Client: The target is the KH domain of K homology domain-containing protein 4 from Mycosarcoma maydis: FEVRFQIELANEHREFISGKKNGKVNKVMKQCGVRIKFETFNDYNFLIDVSGNDRNGVLQGLGLLQEELP

The starting antibody Fv, numbered sequentially along each chain, is: VH: EVQLVQSGAEVKKPGESLKISCKGSGYGLTLVPMGWVRQMPGKGLEWMGDIIMVFNIINYSEKFKVQVTISADKSISTAYLQWSSLKASDTAMYYCARNFLLEETKKVVGIAYWGQGTLVTVSS VL: DIVMTQTPLSLSVTPGQPASISCRSSQSLVAVNGDNTLHWYLQKPGQSPQLLIYKASTRASGVPDRFSGSGSGTDFTLKISRVEAEDVGVYYCSQNIHLSETFGQGTKVEIK

In silico complex, binder last:
């Protein structure tokens, strides 16, 4: 039943999305009831893995993270 | 304004294939699901499944999982519902439907936008 | 799938009188964030459905305040304080707490 979405983004966006001391990511996880994991992918890109039992929470989490992109 | 425009009515015979479409406009490409809802003659609404076009992530109702294929062409903001072999029991009105996004919180809630419906009639 | 059960299935109302529709789910509709993931729709004769109430109690834009929703968890109610001729049609509740959405059977509201 778990919903999991994975997004690949340029490494330069990682700090903007995570926020200071992962503050933005932690806020999103708590607000949406989701798990968010950043994974190294290659020299250019990283992966964001968002998962949870509530699809609408996962979609909300992705939308909130996407808003942090320039 | 958000608009969902569906392809026209279809009259088909059992065993034929069919692909109907729903073109959305008035909103940007987002993480918001685009779904399909069946209404058999004189019956209620049945959610069939949806697609998140940005990622091509498809979720089906268990009832419809093997009966239909949901797809999209995100370059033209169009979702599709497809049968490989129609049955008489597929005769119904089919609505495309887009969930409502609360922009401030990014919450996806109920279905706010409905297409006009595509009537599919399957008879010999 | 979560089963949504509406009562009554049909309702005849004298104009100007109140109407009440019950919707019960086979499982709790309270999401992790605390929201009730229960929504109400009206399908007027010959039309596509339209959203009336989302998250159990919030009216959609343009919906008159004579429509109100209440309830939490598994038991929900839609009320129309004074039924008007334009309110005729079939009312559906729905849930979208998990992967699949489901609708209730519908409640047909007629003017008597």

Consultant: Every structure here, and every gain, loss or neutral effect, is computed rather than measured.

Client: The first trial is VH K106R. The lysine lies against target Q60, G63, L64 and E67, forming a salt bridge with E67. What is the expected outcome?

Consultant: Binding is likely impaired relative to the start, which remains the incumbent. Arginine has no reliable modelled position, but positive charge alone seems insufficient here.

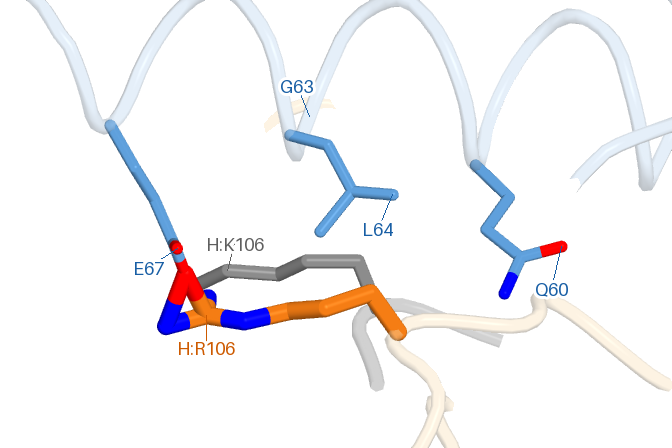
VH K106R beside target Q60, G63, L64 and E67, with the old side chain gray, the new one orange and target residues blue. Throughout, dashed lines are the polar contacts of just the one model drawn; some don't hold up in repeat predictions, and the text doesn't count them.

Client: Is binding impaired by VH K106D, at that same lysine?

Consultant: Yes, it is predicted to be, so lysine stays. Aspartate might repel target E67, though its placement is too uncertain to confirm that.

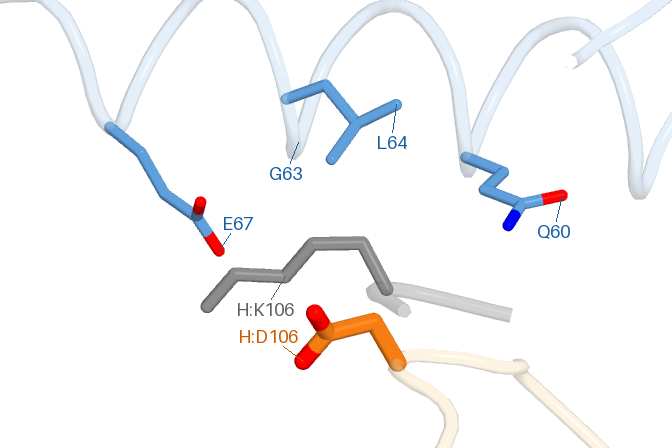
VH K106D with target Q60, G63, L64 and E67.

Client: VH I52 touches target F5 and L59, and VL H98 touches target F1. Would VH I52E/VL H98F make a poorer binder?

Consultant: Yes, a poorer one by prediction, and neither change is kept. The geometry is unresolved. Placing a charge against hydrophobic residues is a plausible cost, but the two effects cannot be separated.

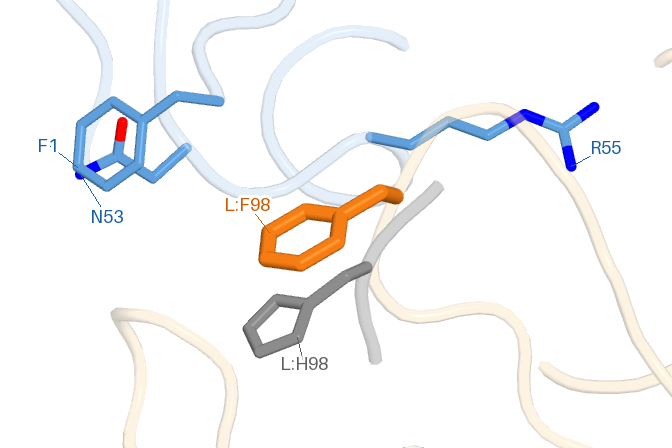
VL H98F with target F1, N53 and R55.

Client: VH I57 rests on target F5, and VL L99 on target F1, V3 and R55. What is expected of VH I57L/VL L99Y?

Consultant: Likely comparable binding, so the incumbent stands. Leucine touches target F5 and R55, while tyrosine meets R55 with a backbone hydrogen bond. VL H98 gains hydrogen bonds to target N56, but VH K106 loses target Q60 and VH V108 loses target L59. The gains and losses may cancel.

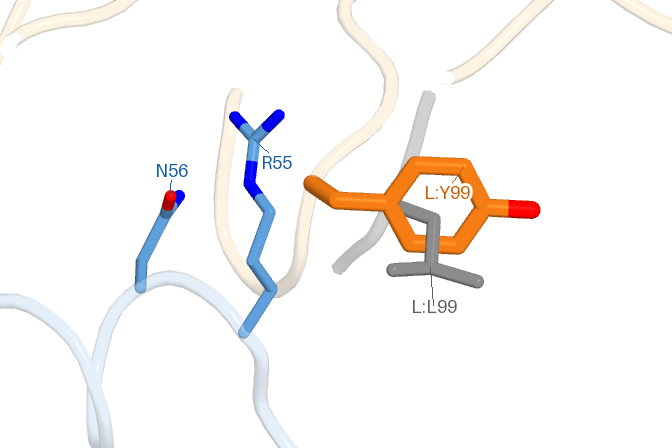
VL L99Y with target R55 and N56, the old binder overlaid on the new pose.

Client: Does VH I57L alone, next to target F5, impair binding?

Consultant: No, predicted binding is preserved, and the incumbent keeps isoleucine. There is no dependable structure, but the position appears to accept either of these similar side chains.

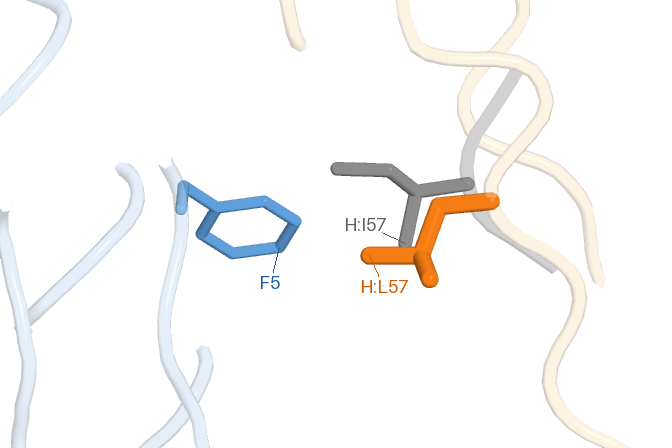
VH I57L with target F5.

Client: VH L31, in CDR-H1, touches target L62. Suppose VH L31V were present. Would the binder be poorer?

Consultant: No, it is predicted to be better, and becomes the incumbent. Valine contacts target L62, G63 and Q66, and both it and VH L29 form backbone hydrogen bonds to Q66. The shorter side chain probably lets the loop settle closer to this helix. Elsewhere, VL A31 and V32 gain contact with target D54, while VH K106 and VL L99 lose some packing.

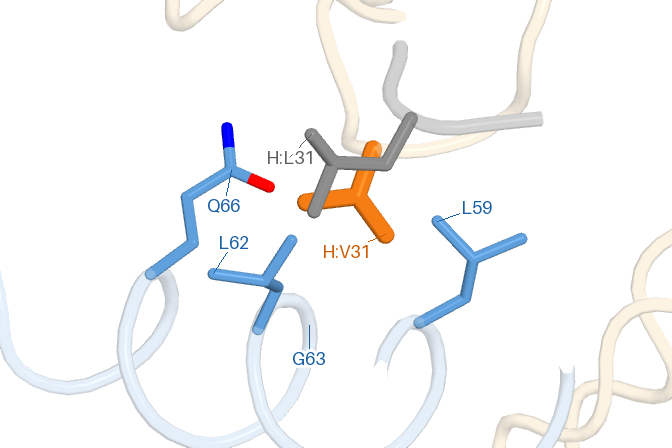
VH L31V with target L59, L62, G63 and Q66.

Client: VH F55, in CDR-H2, sits against target I7, L62 and Q66. How should VH F55M fare?

Consultant: Binding is likely impaired relative to the incumbent. Methionine touches target F5 instead, and the bond from VH L29 to target Q66 disappears. We keep the ring, which seems better shaped to span the target's strand and helix.

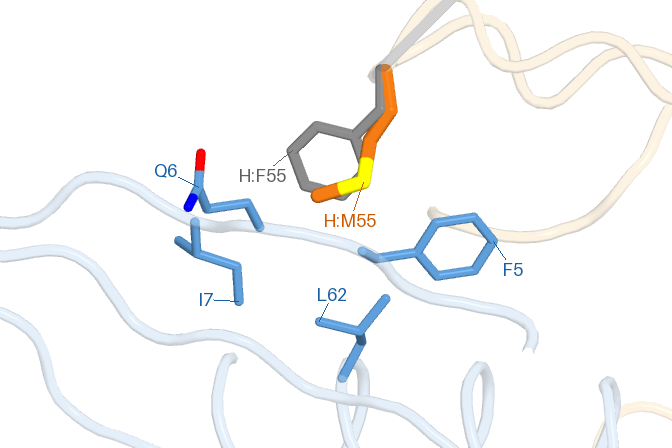
VH F55M with target F5, Q6, I7 and L62, the old binder overlaid on the new pose.

Client: VH V108, in CDR-H3, contacts target L59. Is binding impaired by VH V108P?

Consultant: Not at all; predicted binding is greatly enhanced, and the change is carried forward. Proline fits against target N56, L59 and Q60. VH N99 gains a hydrogen bond to target R55, and VH K107 a salt bridge to target D54, although VH K106 loses its bridge to target E67. Proline restricts the backbone and may hold the loop in a shape that suits the helix.

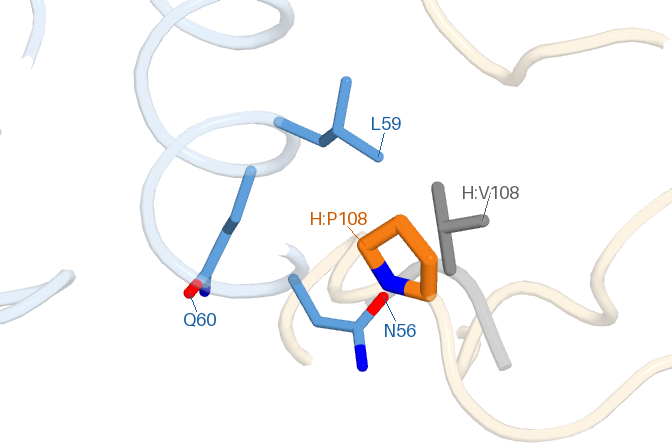
VH V108P with target N56, L59 and Q60.

Client: VH K107 now pairs with target D54 and touches N56 and Q60, while VL I97 bonds backbone to backbone with target R55. Would VH K107R/VL I97V give a poorer binder?

Consultant: Yes, a poorer one is expected, so both are set aside. Those contacts all persist, and arginine even adds a hydrogen bond to target Q60. The contacts do not explain the decline.

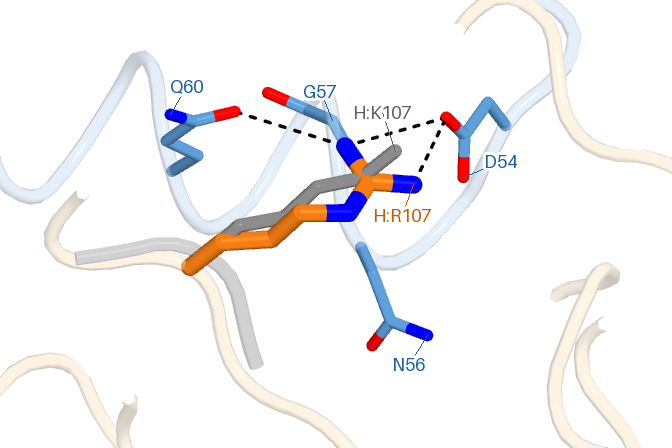
VH K107R with target D54, N56, G57 and Q60.

Client: VL A31, in CDR-L1, touches target D54. What is the forecast for VL A31R?

Consultant: Binding is likely much impaired, and alanine stays. Arginine beside an aspartate sounds attractive, but there may be no room for it. Without a trustworthy pose, that remains a guess.

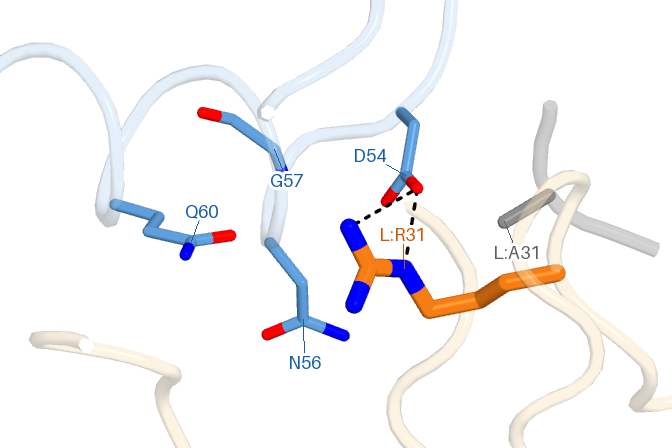
VL A31R with target D54, N56, G57 and Q60.

Client: In CDR-L3, VL I97 has its backbone bond to target R55, and VL H98 touches target F1. Does VL I97L/H98S impair binding?

Consultant: No, computed binding is enhanced, and both changes join the incumbent. Leucine keeps the bond and adds contact with target F1 and D54. Serine still touches target F1, which VL I2 and Q27 now reach too. A snugger fit around that ring may explain the gain, but neither change can be credited alone.

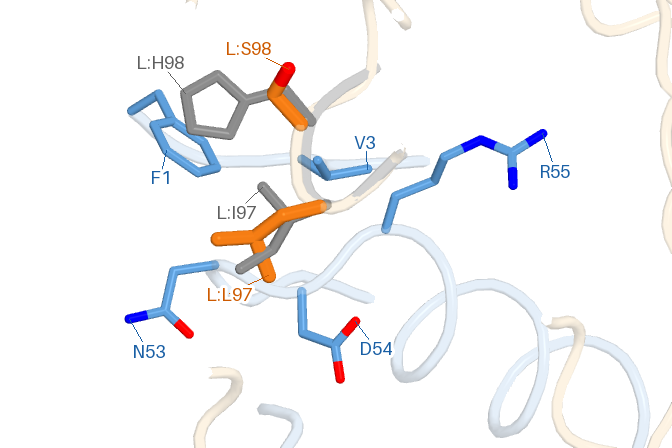
VL I97L/H98S with target F1, V3, N53, D54 and R55.

Client: VH F55 meets target I7, L62 and Q66, and VH I57 meets target F5. With VH F55N/I57V, would the binder be poorer?

Consultant: Yes, far poorer by prediction, so the incumbent holds. Both new residues touch only target F5. VH I52 loses target L59, and VH N99 loses its bond to target R55. Removing the ring is a plausible cause, as with methionine, though valine may contribute.

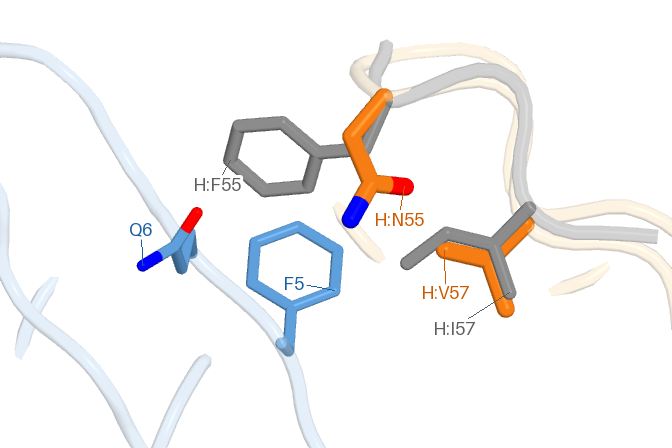
VH F55N/I57V with target F5 and Q6, the old binder overlaid on the new pose.

Client: VL Q27 lies against target F1. What is expected from VL Q27W?

Consultant: Binding is likely comparable, and glutamine stays. Tryptophan also touches target F1, and VH F55 picks up target L69, but the extra bulk brings no evident benefit.

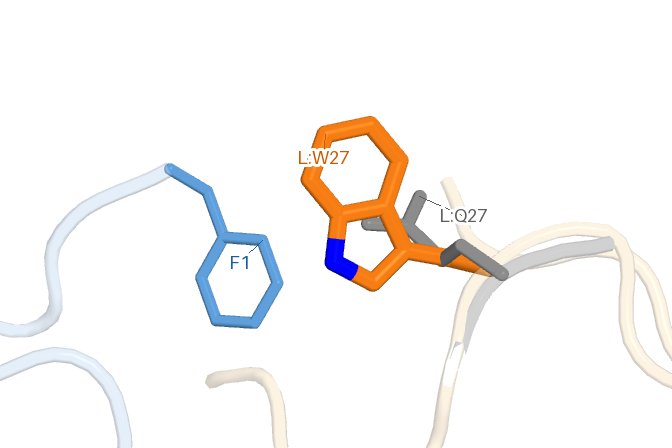
VL Q27W with target F1.

Client: VL A31 touches target D54, and VL L99 now touches target V3 and F5. Is binding impaired by VL A31R/L99M?

Consultant: Yes, severely in the prediction, and the pair is dropped. Neither residue can be placed with confidence. VL A31R already did much harm alone, so it could account for this, leaving methionine's effect unknown.

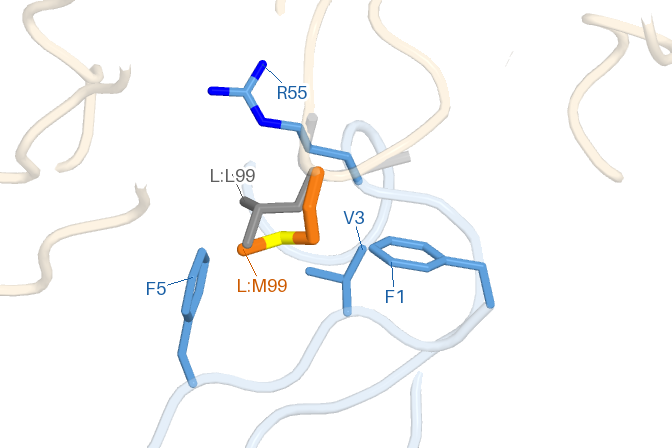
VL L99M with target F1, V3, F5 and R55.

Client: VH F100, in CDR-H3, has no consistent target contact. Would VH F100M make a poorer binder?

Consultant: No, it is modelled as about as good as before, and the incumbent is unchanged. Methionine makes no lasting contact either, which probably explains the tolerance.

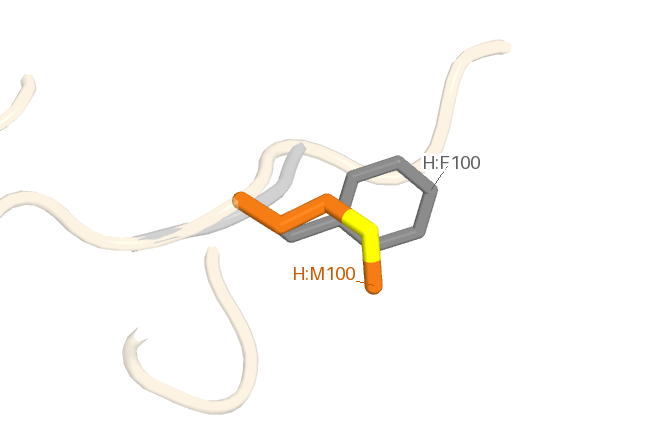
VH F100M, with no target residue near enough to draw.

Client: Which design is best overall?

Consultant: The one carrying VH L31V/V108P and VL I97L/H98S, predicted to bind far better than the start: VH: EVQLVQSGAEVKKPGESLKISCKGSGYGLTVVPMGWVRQMPGKGLEWMGDIIMVFNIINYSEKFKVQVTISADKSISTAYLQWSSLKASDTAMYYCARNFLLEETKKPVGIAYWGQGTLVTVSS VL: DIVMTQTPLSLSVTPGQPASISCRSSQSLVAVNGDNTLHWYLQKPGQSPQLLIYKASTRASGVPDRFSGSGSGTDFTLKISRVEAEDVGVYYCSQNLSLSETFGQGTKVEIK

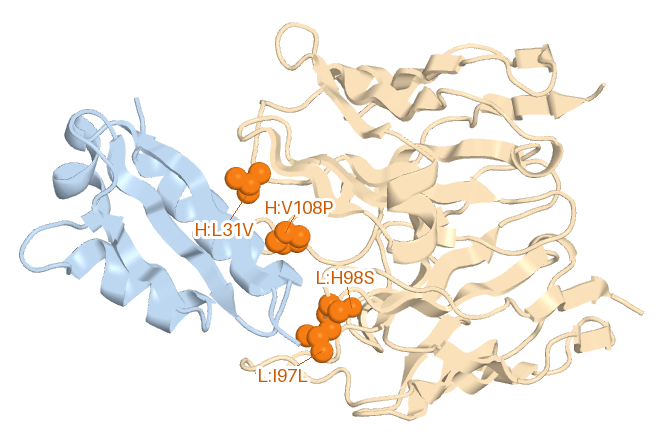
The final complex, with the target pale blue, the binder pale orange and side chains that differ from the start as orange spheres.

Client: So what does this target want from a binder?

Consultant: The predictions favor compact side chains against the target helix from N56 to Q66: valine at VH 31 and, above all, proline at VH 108. They also favor hydrophobic cover for target V3, F5, I7, L59 and L62, supplied by the ring of VH F55 and by aliphatic VH P33, I52 and I57 and VL L99. Leucine serves about as well at VH 57. Around target F1, VL L97 and S98 are favored as a pair.

The modelled polar contacts center on target D54 and R55. VH K107 pairs with the aspartate, while the arginine takes salt bridges from VH D50 and VL E101 and hydrogen bonds from VH N99 and the VL L97 backbone.

The predictions argue against arginine at VL 31, arginine or aspartate at VH 106, and giving up the ring at VH 55. Glutamate at VH 52 and arginine at VH 107 are suspect, though each appears only alongside another change. Overall, they favor a close fit over added bulk or charge.